The starting design was a 64-residue minibinder against mitochondrial thioredoxin from Strongyloididae. All structures and binding effects described here were computed, and none was measured.

Target sequence: MNNLRRLFTLSSTLAKAYPINNIRNNNFKQIAACRYYSSEVIFTIESSEEFDEKVMNSPYPVLVDFYADWCSPCQQLGPRLEAKVSNLGGQVSLAKINVDEVGNLADEFEISAIPTILGMKNGEVISKFEGMVDDETLDRFIADIVEN

Starting design: DEEVERRLYEAVEEWIRENLGDRFDPERSRVLGVYENDRSYWFEFELYDRDGNVYYVAFRVKKQ

The binder's first helix lay against the target's N-terminal segment, around Leu4, Phe8 and Leu14. Its first strand paired with the backbone of target Tyr18, and its third with target Ser112, Ile114 and Met132. Between them, binder Trp42 covered a hydrophobic patch around target Trp70 and Ile114, while binder Arg39 and Arg60 formed salt bridges with target Asp107.

## Arg39 in a loop

Mutating arginine 39 to serine weakened predicted binding. The arginine had rested against target Gly103 and Asn104 and paired its charge with target Asp107, whereas the short, neutral serine made no lasting contact. Binder Arg60 also lost target Ala106, and a new salt bridge from binder Lys62 to target Asp107 apparently could not compensate.

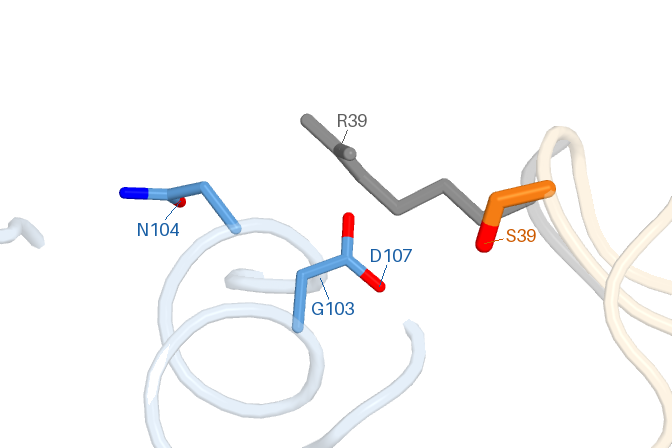
Arginine 39 (gray) to serine (orange), with target Gly103, Asn104 and Asp107 in blue. These views use one predicted model apiece and draw its polar contacts as dashes; only those that persist from model to model count as bonds in the text.

## Tyr35 in strand 1

With tyrosine 35 changed to leucine, computed binding went down. The ring had lain against target Ile20 and Trp70, which may favor a broad aromatic partner. The variant could not be placed reliably, so its contacts are unknown.

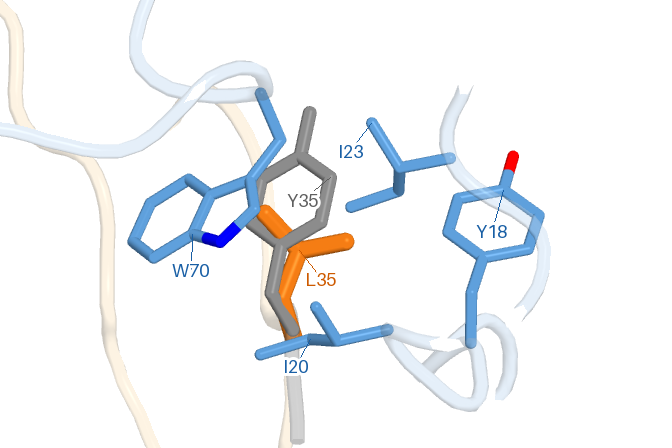
Tyrosine 35 to leucine, with target Tyr18, Ile20, Ile23 and Trp70.

## Ala58 in strand 3

Alanine 58 to valine made a far better predicted binder, which became the running best. Valine kept the contacts with target Trp70 and Ile114, including the backbone hydrogen bond to the latter, and also reached target Pro73. Its extra methyl groups probably filled this hydrophobic patch better. The binder also shifted, bringing its Lys62 to target Asp107 and loosening its helix from target Leu4 and Phe8.

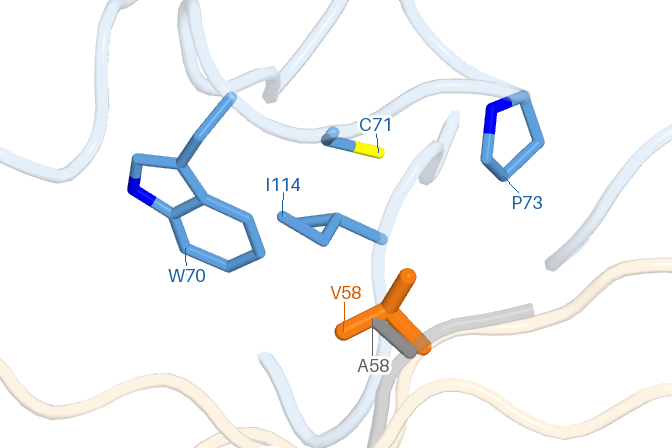
Alanine 58 to valine, with target Trp70, Cys71, Pro73 and Ile114.

## Glu44 in strand 2

Added to the Val58 design, glutamate 44 to aspartate left predicted binding about the same. Glutamate had only grazed target Ser72 and Pro73, so shortening it probably sacrificed little. The binder moved and lost its Lys62 salt bridge, and the mutation was not kept.

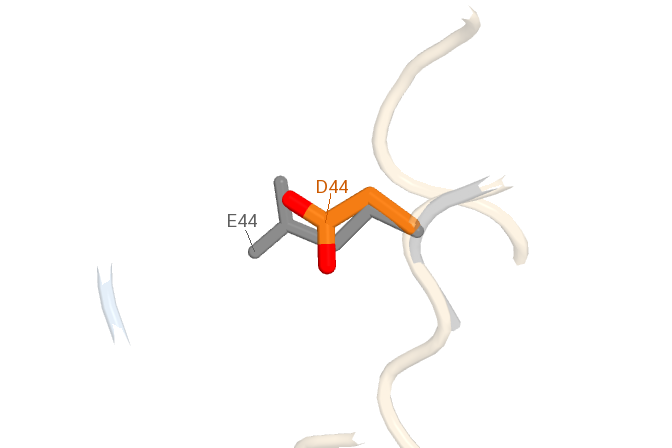
Glutamate 44 to aspartate, the old binder overlaid on the new pose, with no target residue near enough to show.

## Trp15 in helix 1

Computed binding held steady when tryptophan 15 was changed to arginine. In a shifted pose, a hydrogen bond to the backbone of target Glu130 gave way to hydrogen bonds with target Ser112, seemingly an even trade. The running best retained tryptophan.

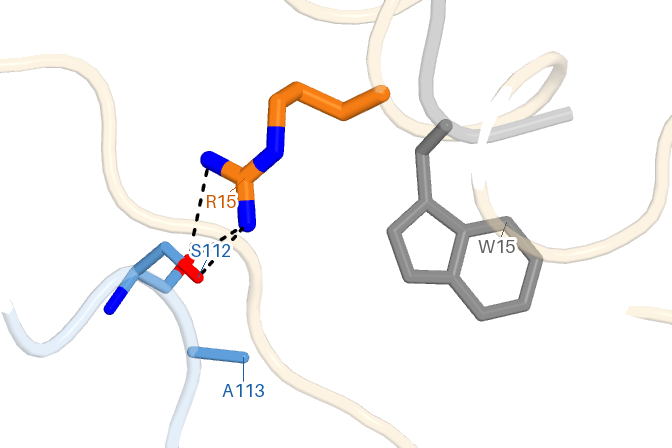
Tryptophan 15 to arginine near target Ser112 and Ala113, with the old binder overlaid on the new pose.

## Tyr56 in strand 3

Tyrosine 56 to methionine gave a comparable predicted binder and was not carried forward. Although the pose shifted and binder Lys62 lost its salt bridge, methionine still touched target Pro73 and kept the backbone pairing with target Met132. Neither contact appeared to need a ring.

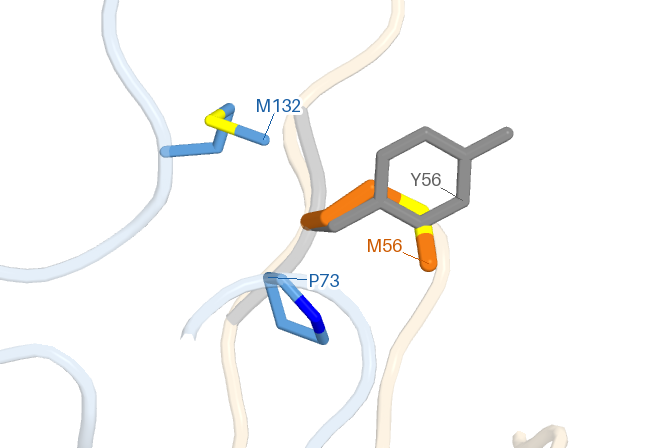
Tyrosine 56 to methionine, with target Pro73 and Met132.

## Phe59 in strand 3

Predicted binding was far weaker after the mutation of phenylalanine 59 to glutamine. The ring had sat against target Ala113, while glutamine only brushed that residue and target Ser112. The binder shifted, losing hydrogen bonds to target Glu130 and Met132 and contact with target Gly131. The nonpolar ring may therefore have braced this whole edge of the interface.

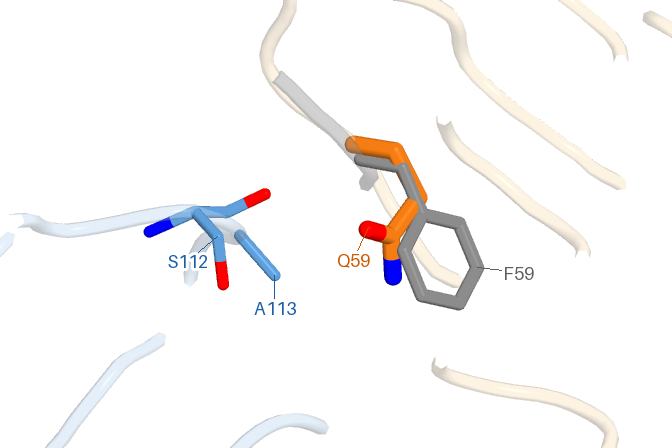
Phenylalanine 59 to glutamine, with target Ser112 and Ala113.

## Tyr41 in strand 2

With tyrosine 41 changed to histidine, computed binding went up, and His41 joined Val58 in the running best. Tyrosine had touched target Ala17 in the starting design, but by now neither it nor histidine made a steady contact. The pose shifted, though the contacts do not explain the gain.

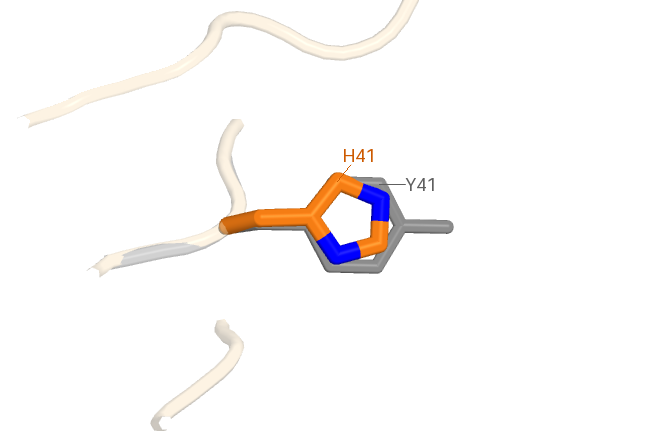
Tyrosine 41 to histidine, the old binder overlaid on the new pose, with no target residue near enough to show.

## Glu18 in helix 1

Glutamate 18 to alanine made little difference to predicted binding. It removed a negative charge near target Glu130 and added no contact, suggesting that the repulsion had cost little. Glutamate stayed.

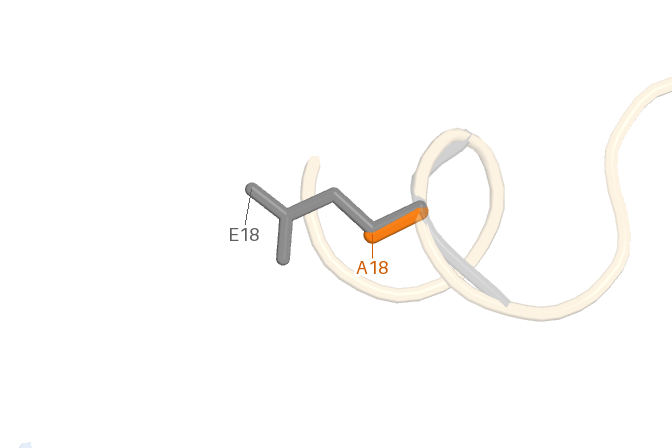
Glutamate 18 to alanine, the old binder overlaid on the new pose, with no target residue close enough to draw.

## Val57 in strand 3

The valine 57 to methionine variant was a poorer predicted binder. The longer side chain kept target Gly131 and reached target Glu130, but binder Trp15 lost its hydrogen bond to that glutamate's backbone. Methionine may have crowded a spot better suited to compact, strand-favoring valine.

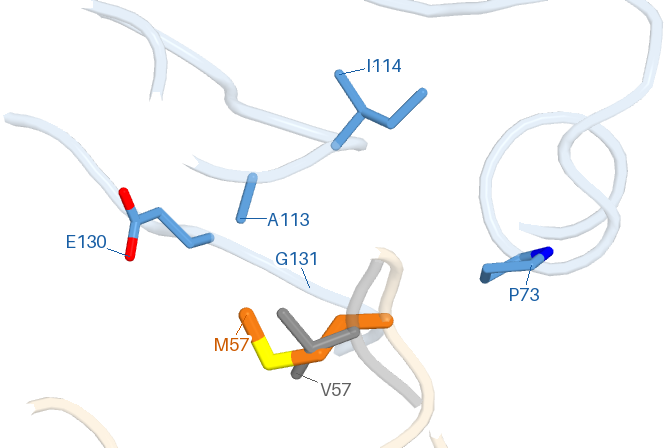
Valine 57 to methionine near target Glu130 and Gly131, with the old binder overlaid on the new pose.

## Glu36 in strand 1

Changing glutamate 36 to lysine sent computed binding down. Glutamate had only skimmed target Ala17, and lysine found no steady partner. The charge reversal may have mattered, but these sparse contacts leave the cause open.

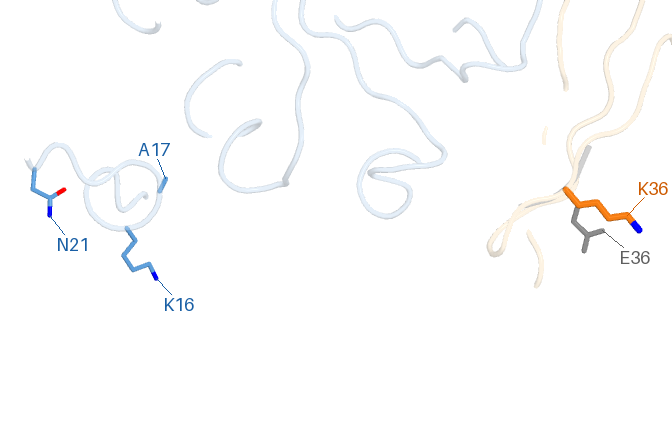
Glutamate 36 to lysine, with target Lys16, Ala17 and Asn21.

## Glu14 in helix 1

Glutamate 14 to arginine strengthened predicted binding. Where glutamate had made no lasting contact, arginine formed a hydrogen bond with target Ser112 and a salt bridge with target Glu130, plausibly owing to its reach and positive charge. Binder Phe24 also gained contact with target Asn3, and binder Val34 paired with the backbone of target Tyr18. The running best now carried Arg14, His41 and Val58.

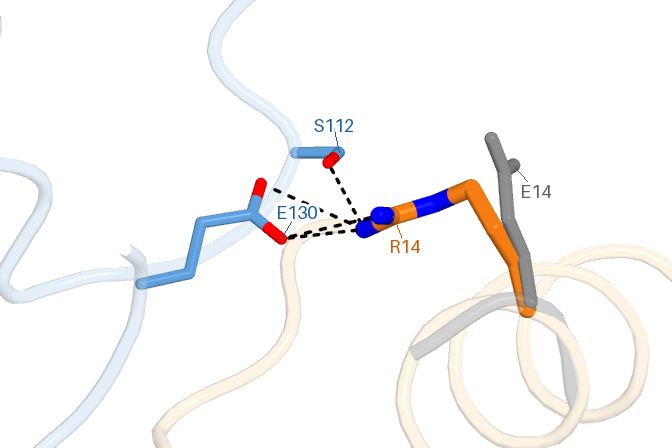
Glutamate 14 to arginine, with target Ser112 and Glu130.

## Phe59 revisited

Phenylalanine 59 to tyrosine produced a far poorer predicted binder. Tyrosine pressed against target Ala113, which phenylalanine now only grazed, but binder Arg14 lost its bonds to target Ser112 and Glu130, and binder Trp15 lost its hydrogen bond too. As with glutamine, a polar group here seemed to unsettle neighboring contacts.

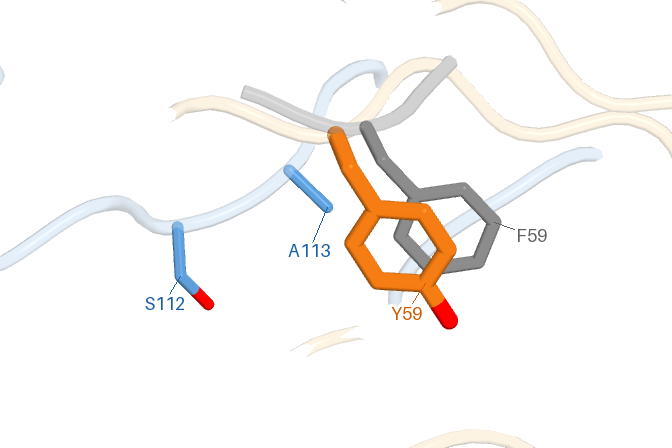
Phenylalanine 59 to tyrosine, with target Ser112 and Ala113.

## Glu36 revisited

When glutamate 36 was mutated to tyrosine, computed binding fell. Tyrosine kept the backbone pairing that glutamate by then made with target Ile20, added another with target Tyr18, and lay along target Ala17 to Pro19. However, binder Phe24 stopped resting on target Asn3, as did binder Arg60 on target Ala106, and these losses may have outweighed the local gains.

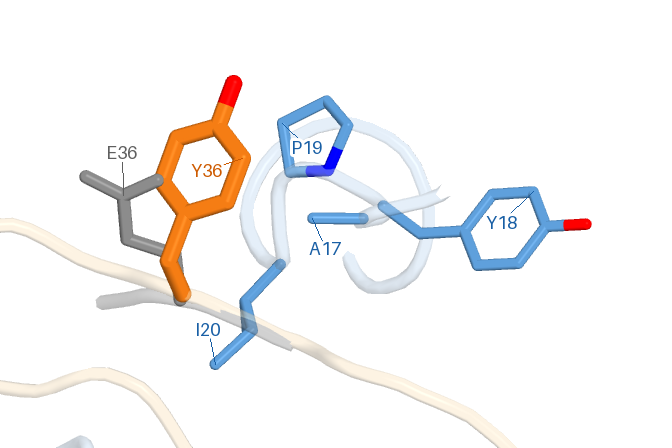
Glutamate 36 to tyrosine, with target Ala17, Tyr18, Pro19 and Ile20.

## Tyr9 in helix 1

Tyrosine 9 to isoleucine left computed binding essentially unchanged and was not adopted. Isoleucine still touched target Phe8 but gave up target Leu4 and the hydrogen bond to the backbone of target Met1. Contacts elsewhere with target Asn3 and Leu14 also disappeared at no evident cost.

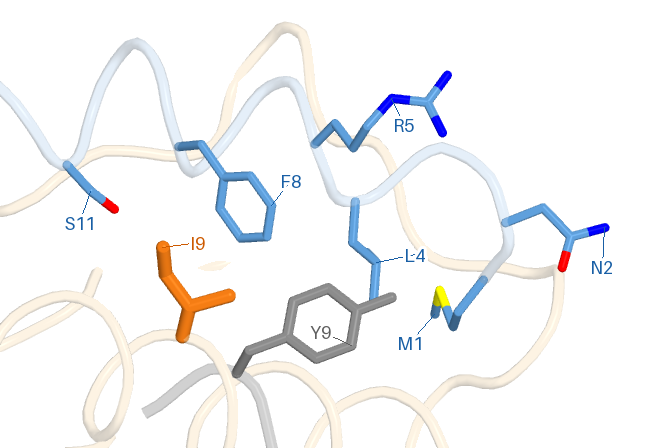
Tyrosine 9 to isoleucine, with target residues including Met1, Leu4 and Phe8.

## Tyr9 revisited

Predicted binding stayed about level with tyrosine 9 changed to arginine, so tyrosine remained. Arginine held none of the old contacts, and in the shifted pose other helix residues lost target Leu4 and Phe8. Both variants at this position suggest that its contacts contributed little.

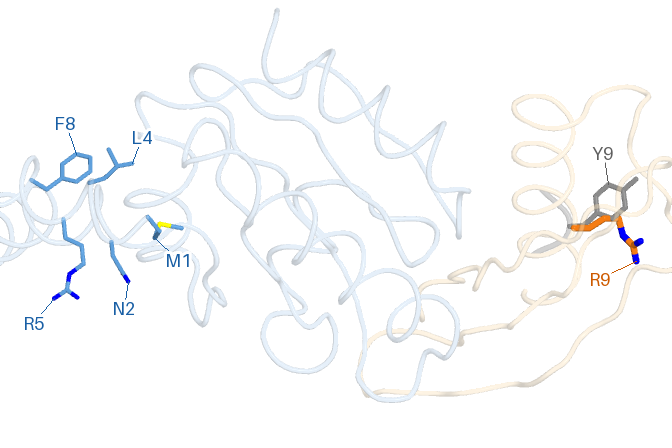
Tyrosine 9 to arginine, with target Met1, Asn2, Leu4, Arg5 and Phe8.

## The resulting design

The overall best combined glutamate 14 to arginine, tyrosine 41 to histidine and alanine 58 to valine. It was a far better predicted binder than the start, with a confidently modelled interface.

Final design: DEEVERRLYEAVERWIRENLGDRFDPERSRVLGVYENDRSHWFEFELYDRDGNVYYVVFRVKKQ

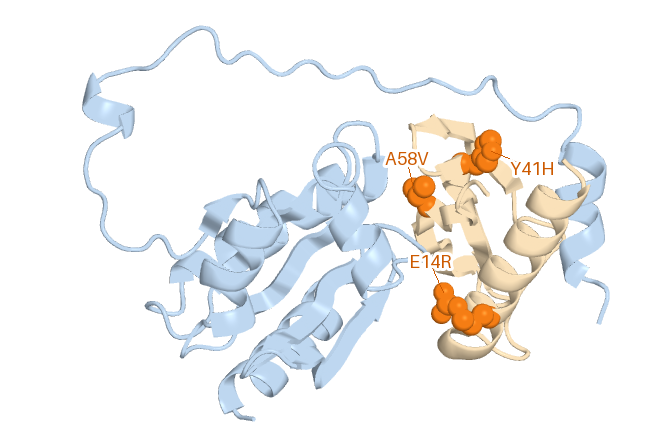
The final complex, with the target pale blue, the binder pale orange and the mutated side chains as orange spheres.

The predictions favor a binder whose third strand pairs with the backbone of target Ser112, Ile114 and Met132, with hydrophobic side chains over target Trp70, Pro73 and Ile114. Valine served much better than alanine at binder position 58, alongside Trp42, which was never varied. Aromatic Tyr35, compact Val57 and especially nonpolar Phe59 were preferred to their replacements.

Around that center, the predictions favor long, positive side chains facing the target's acids: binder Arg39 at target Asp107, and binder Arg14 at target Glu130. Histidine at 41 and glutamate at 36 were preferred for less clear reasons, while binder positions 9, 15, 18, 44 and 56 tolerated the changes tried. The predictions argue against polar groups at 59, a short neutral residue at 39, leucine at 35, lysine at 36, and extra bulk at 36 or 57, even where it adds contacts.